Interviewer: An aspartate on one of the target's helices is ringed by side chains from both chains of an antibody Fv. The target is a bacterial response regulatory domain-containing protein.

Its sequence is: MRRVLIASPHAASRELLRRVLAVGDESLSISATGDTDDALAAIASSPPALVVVDLRRQDEDHPLFLGLLRKRYPTLPVIALVPGRMRILDGVRERVVDAPGESAESLHQLLESLRTAVRELVAQDLLRVLRTPVGRA

The starting Fv is: VH: QVQLVQSGAEVKKPGSSVKVSCKASGYTFTDYVIHWVRQAPGQGLEWIGVIYLVFDLTAYNQKFKGRATITADKSTSTAYMELSSLRSEDTAVYYCARQPLIAENTRRIMDVWGQGTLVTVSS VL: QIQLTQSPSSLSASVGDRVTITCSASSSVSGIYWYQQKPGKAPKAWIYKTSNLESGVPSRFSGSGSGTDYTLTISSLQPEDFATYYCQQSNAFSKTFGGGTKVEIK

Backbone model:
Amino acid sequence: MRRVLIASPHAASRELLRRVLAVGDESLSISATGDTDDALAAIASSPPALVVVDLRRQDEDHPLFLGLLRKRYPTLPVIALVPGRMRILDGVRERVVDAPGESAESLHQLLESLRTAVRELVAQDLLRVLRTPVGRA
Amino acid sequence: QVQLVQSGAEVKKPGSSVKVSCKASGYTFTDYVIHWVRQAPGQGLEWIGVIYLVFDLTAYNQKFKGRATITADKSTSTAYMELSSLRSEDTAVYYCARQPLIAENTRRIMDVWGQGTLVTVSS
Amino acid sequence: QIQLTQSPSSLSASVGDRVTITCSASSSVSGIYWYQQKPGKAPKAWIYKTSNLESGVPSRFSGSGSGTDYTLTISSLQPEDFATYYCQQSNAFSKTFGGGTKVEIK
């Protein structure tokens, strides 16, 4: 089971994201947390294959959260949801997927783009892990 | 016995700096974060900043950014908060407080507090 | 950073009264933490993640809320409950406290 961590302050968003990501993929273990410290504790205990973080709030300290992940977990893929777009950080480069407007159709397209990005990044992370030379104790 | 023991009261002149220590005992230091909170006489609680010991990461209240520096020495289980360019309005009791990070699944509250350190800034 | 507004700033009540304290956030948060403080002492952890009582907290205390609006309720006020109560958010690295609510004897 490859683990995906969802971090969002909004209970409805956590439930929506969990459902969107779980559909049709029994190989994913989805966990969701409500605050930054719960997310950090989960990552420190057992780094997931992917973090989806909801940063759609104006007064969030999201530069510090993303900065920590890049510094301490440089190969950990991160999808950051910000107002009007999705930032995909795959450990090599950043991609941006815009979600113009706030219509139900724009949200649906963003969520489908999210599902696709999650599956791609989890697959890429698995390939990266399998190609890493085996260390010896 | 879990406890946080802070350094003693200090009297400082305006423009100087103060460094308050907070020695932890009775638990695994890096499983928790350390917050610094102050309380001016007759006033409410004001969060200064935090150190995430497992990550060596600090974050600060914007009001104190540039003046406050939070550090720790893991070998002695001691956290420090230094406040520079002191003014009379910095007169307060300064608390350290631990909050679970690794040790607890969901209980993210400042559960153990130091006794407080009075810092008086006067000429 | 997220601002927390507590209301009222103070209140007077009699033993046995039902007391409700509110904490309103400037932006939606995942939950609120409550602390009790008596004069001359450090704050005590009281309620975590909105509604979970810390060990040793009497069952007459309860917490509720979601989004931006949260409450702490004391169902039947006791003499030992006269204190100042602070709410706190932990949603981001930048924590904030409410201004406090002082509960006094009428």

How do they meet?

Designer: That residue is the target's Asp37, and beside it lies a hydrophobic patch that includes Leu40, Leu64 and Leu68. All structures and binding changes here are computed, not measured. Antibody residues carry HC or LC, for heavy or light chain, and are numbered sequentially along each; unprefixed residues are the target's. Each candidate is compared with the parent sequence, the best design so far.

Interviewer: What does LC phenylalanine 93 to serine do?

Designer: It is predicted to destabilize the complex severely. The ring rests against Thr36, Leu40, Asp61, Leu64 and Phe65, a largely nonpolar surface that a small, polar serine probably cannot cover. The candidate has no reliable modelled structure.

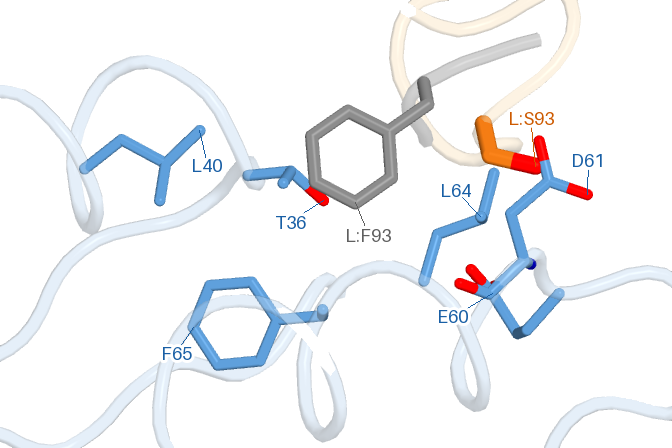
LC phenylalanine 93 (gray) to serine (orange), overlaid on the parent pose, with target residues including Leu40, Leu64 and Phe65 in blue. Here and below, any dashes link polar atoms that lie close in one sampled model; only those that persist from model to model count as bonds in the text.

Interviewer: And HC leucine 101 to glutamate with LC serine 30 to tryptophan?

Designer: Together they are expected to hurt badly. HC Leu101 lies against Asp37 and Ala41, while LC Ser30 touches Pro9 and hydrogen-bonds to the Gly34 backbone. Glutamate may repel Asp37 and tryptophan may be too bulky, but the new arrangement is uncertain.

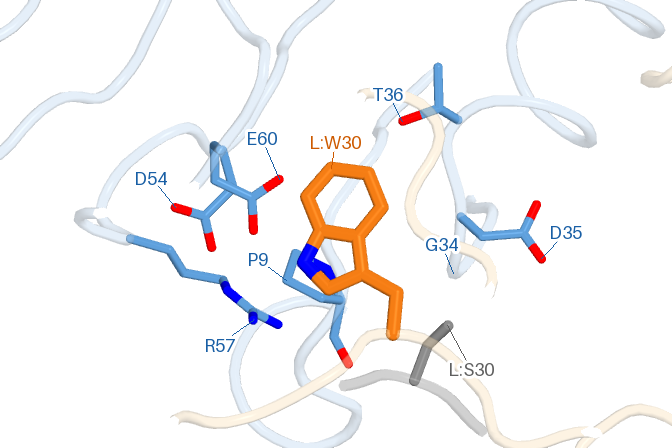
LC serine 30 to tryptophan, overlaid on the parent pose near Pro9, Gly34 and Asp35.

Interviewer: What about LC serine 30 to lysine alone?

Designer: That is predicted to diminish binding sharply. No dependable placement emerges; perhaps a long, charged side chain fits poorly where serine nestles against Pro9 and Gly34.

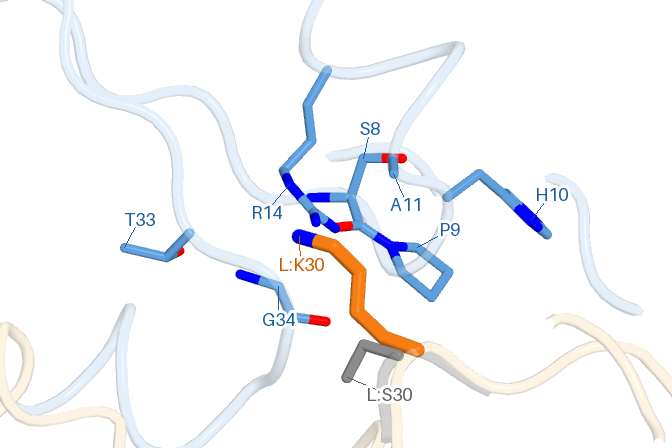
LC serine 30 to lysine, overlaid on the parent pose near Pro9, Arg14 and Gly34.

Interviewer: LC serine 30 to proline, plus LC phenylalanine 93 to tyrosine?

Designer: The pair is predicted to destabilize the complex greatly, leaving its geometry in doubt. Proline lacks the hydroxyl that bonds to Gly34, and tyrosine brings one to the greasy patch around Leu40. Either could be responsible.

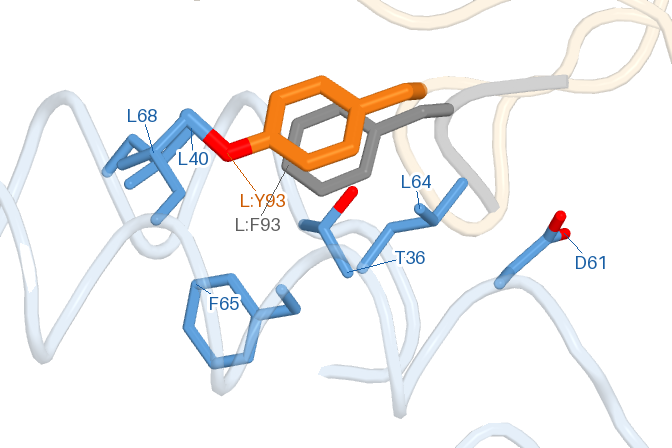
LC phenylalanine 93 to tyrosine, with Leu40, Leu64, Phe65 and Leu68.

Interviewer: How about HC valine 54 to alanine and HC aspartate 56 to proline?

Designer: They are expected to hurt a great deal. Neither original residue touches the target consistently, and the candidate cannot be placed reliably, so contacts offer no explanation. Proline might distort the loop holding HC Phe55 against Leu40 and Leu68.

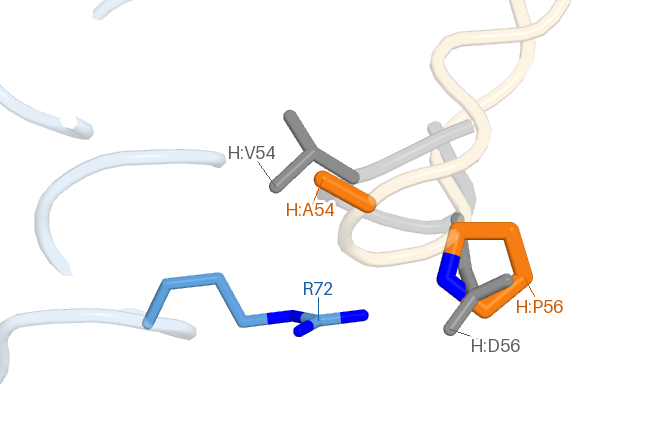
HC valine 54 to alanine and aspartate 56 to proline, overlaid on the parent pose near Arg72.

Interviewer: And HC tyrosine 52 to histidine?

Designer: Binding is predicted to diminish steeply. Tyrosine hydrogen-bonds to Asp37 while leaning on Leu40. The shorter histidine plausibly cannot do both, though its own contacts remain unresolved.

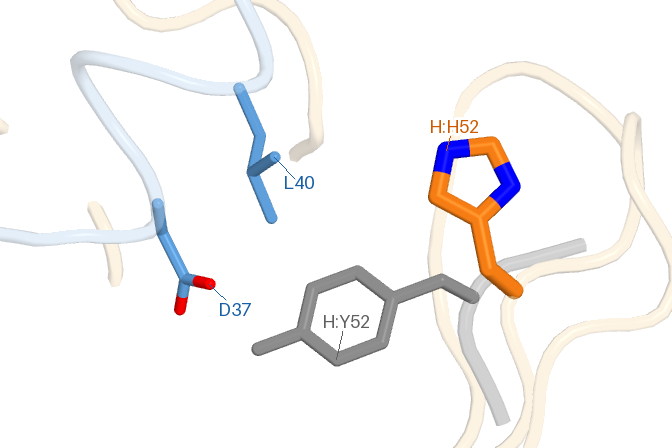
HC tyrosine 52 to histidine, overlaid on the parent pose beside Asp37 and Leu40.

Interviewer: What follows from LC glycine 31 to asparagine?

Designer: It is predicted to boost binding, and it joins the parent sequence. Glycine makes no lasting contact, and asparagine only grazes Asp35, too little to explain the gain.

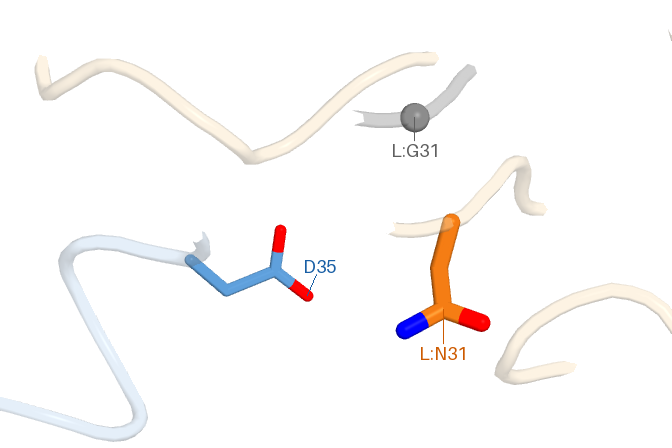
LC glycine 31 to asparagine, beside Asp35.

Interviewer: Then HC leucine 57 to phenylalanine with LC serine 30 to leucine?

Designer: This candidate is predicted to stabilize the complex, so both substitutions carry forward. HC Phe57 settles against Leu64 and Leu68, which leucine only brushes in the parent. LC Ser30 there touches Gly34 and hydrogen-bonds to Arg14; leucine gives up that bond and lies along Gly34 and Asp35. Elsewhere, LC Ala92 gains contact with Asp61, while hydrogen bonds to Asp35 and Thr36 and a contact with Ala41 disappear. Extra buried surface may outweigh those losses, but neither substitution can be credited alone.

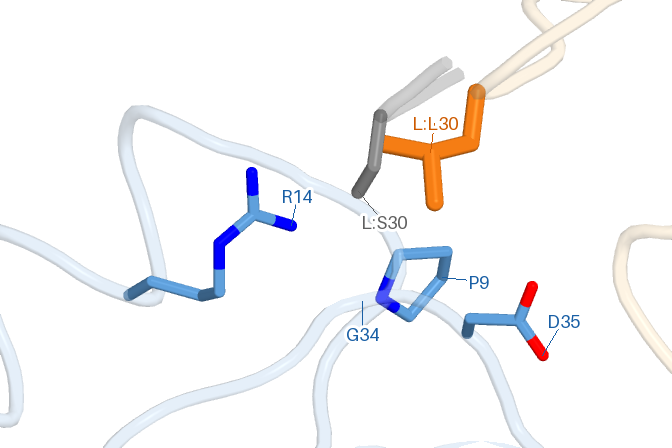
LC serine 30 to leucine, with Pro9, Arg14, Gly34 and Asp35.

Interviewer: What of HC tyrosine 52 to asparagine and HC glutamine 99 to arginine?

Designer: They are expected to hurt severely. Both original residues hydrogen-bond to Asp37, and no trustworthy structure forms with their replacements. Asparagine may fall short, and arginine may crowd the site despite its complementary charge.

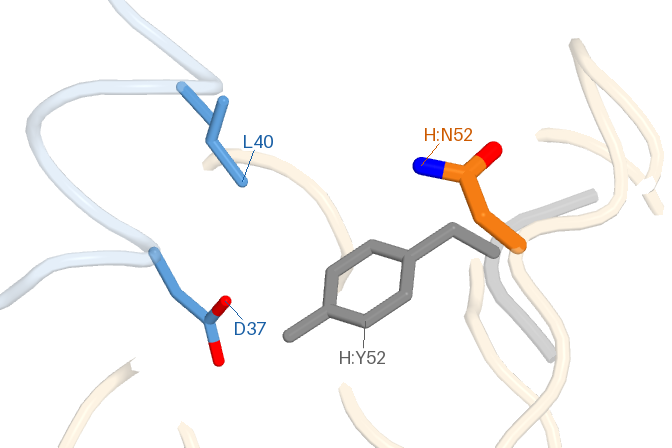
HC tyrosine 52 to asparagine, overlaid on the parent pose beside Asp37 and Leu40.

Interviewer: HC arginine 108 to tyrosine, together with LC asparagine 91 to leucine?

Designer: That combination is predicted to diminish binding drastically. HC Arg108 rests on Asp37 and forms a salt bridge with Asp38, whereas LC Asn91 only skims Pro9, Thr36 and Arg57. The lost charge is a reasonable suspect, but it is not isolated, and the new contacts are uncertain.

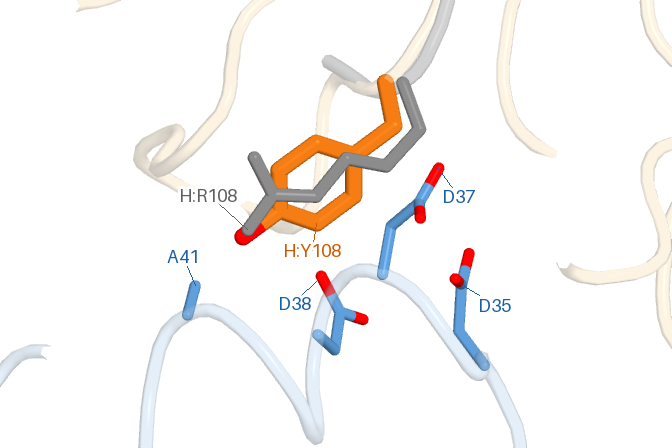
HC arginine 108 to tyrosine, overlaid on the parent pose near Asp35, Asp37 and Asp38.

Interviewer: And HC proline 100 to serine with HC isoleucine 102 to lysine?

Designer: These are expected to help, and both enter the parent sequence. HC position 100 has no persistent contact either way; lysine grazes Ala41, where isoleucine grazes Ala41 and Ala44. Nearby, HC Leu101 regains Ala41 and HC Thr106 meets Asp38, against which HC Arg108 loses some contact. LC Phe93 adds a backbone hydrogen bond to Asp61. The benefit may be indirect, through the loop's shape.

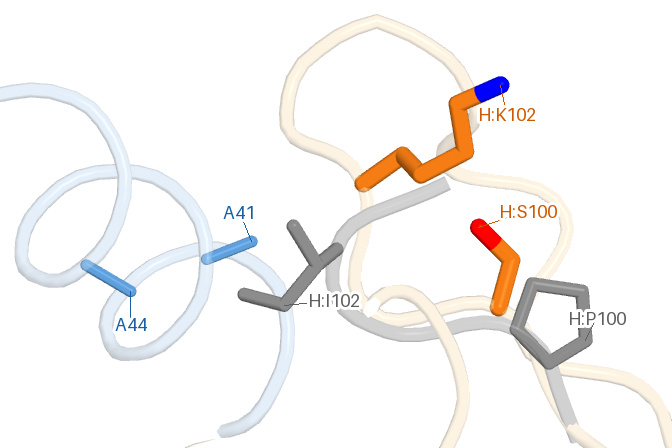
HC proline 100 to serine and isoleucine 102 to lysine, with Ala41 and Ala44.

Interviewer: What does LC asparagine 91 to tyrosine do?

Designer: It is predicted to destabilize the complex. In this parent, asparagine hydrogen-bonds to Arg57 and Asp59. Tyrosine instead leans on Pro9, as LC Leu30 now does, while HC Thr106 loses Asp38 and LC Ala92 loses Asp61. The new nonpolar contact apparently does not repay those losses.

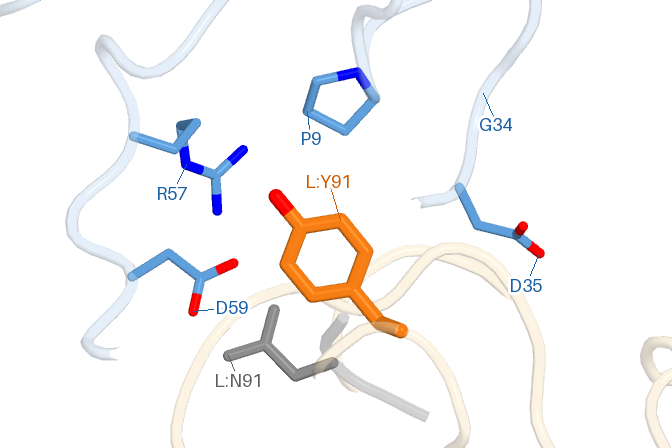
LC asparagine 91 to tyrosine, with Pro9, Arg57 and Asp59.

Interviewer: How about LC serine 28 to threonine and LC leucine 30 to isoleucine?

Designer: Predicted binding is essentially unchanged, so the parent sequence stays. LC Thr28 only brushes Arg57, where serine makes a backbone hydrogen bond. LC Ile30 keeps Gly34 but trades Asp35 for Pro9, and HC Thr106 leaves Asp38. These conservative substitutions seem tolerated together.

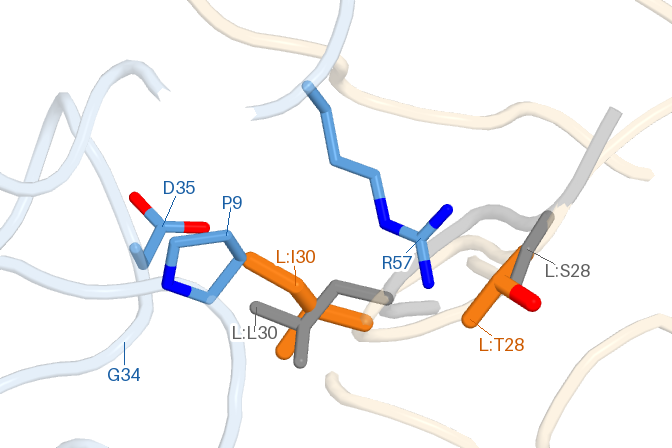
LC serine 28 to threonine and leucine 30 to isoleucine, with Pro9, Gly34, Asp35 and Arg57.

Interviewer: And HC lysine 102 to leucine with LC leucine 30 to phenylalanine?

Designer: The pair is expected to hurt. HC position 102 still just reaches Ala41. LC Phe30 adds Pro9 to Gly34 and Asp35, and LC Tyr33 gains a hydrogen bond to Asp35, though HC Thr106 loses Asp38. The contacts do not clearly explain the decline; removing a positive charge near an acidic surface may contribute.

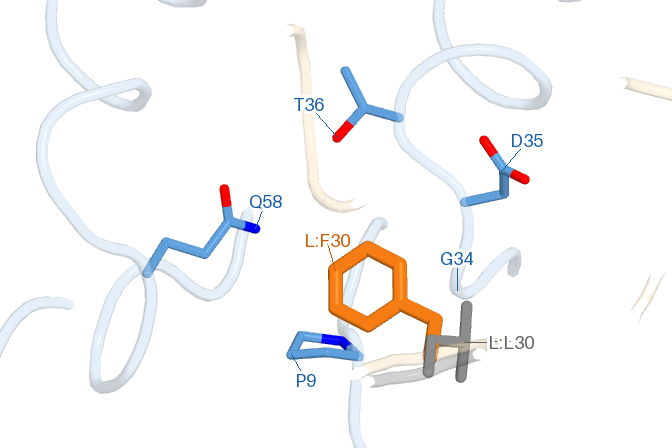
LC leucine 30 to phenylalanine, with Pro9, Gly34 and Asp35.

Interviewer: Which design is best overall?

Designer: The one carrying HC Phe57, Ser100 and Lys102 with LC Leu30 and Asn31. It is predicted to bind far better than the start, with a confidently modelled interface.

Its sequence is: VH: QVQLVQSGAEVKKPGSSVKVSCKASGYTFTDYVIHWVRQAPGQGLEWIGVIYLVFDFTAYNQKFKGRATITADKSTSTAYMELSSLRSEDTAVYYCARQSLKAENTRRIMDVWGQGTLVTVSS VL: QIQLTQSPSSLSASVGDRVTITCSASSSVLNIYWYQQKPGKAPKAWIYKTSNLESGVPSRFSGSGSGTDYTLTISSLQPEDFATYYCQQSNAFSKTFGGGTKVEIK

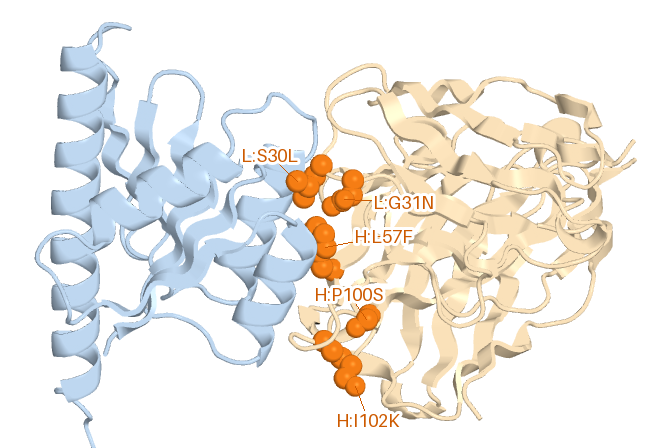
The whole final complex, with the target pale blue, the binder pale orange and side chains that differ from the start as orange spheres.

Interviewer: What does this target want from a binder?

Designer: The predictions favor hydrogen-bond donors and positive charges around its aspartates: HC Tyr52, HC Gln99 and LC Lys95 at Asp37, and HC Arg108 and LC Lys49 at Asp38. They favor phenylalanines over the leucine patch, at HC 55, HC 57 and LC 93. At the edge, they suit a medium aliphatic side chain at LC 30, asparagine at LC 31, and small polar residues, LC Asn91 and Ser94, facing Arg57, Asp59 and Asp61.

Single substitutions argue against serine at LC 93, histidine at HC 52, lysine at LC 30 and tyrosine at LC 91. Paired ones suggest, less certainly, avoiding an acid beside Asp37, the loss of HC Arg108 and proline at HC 56.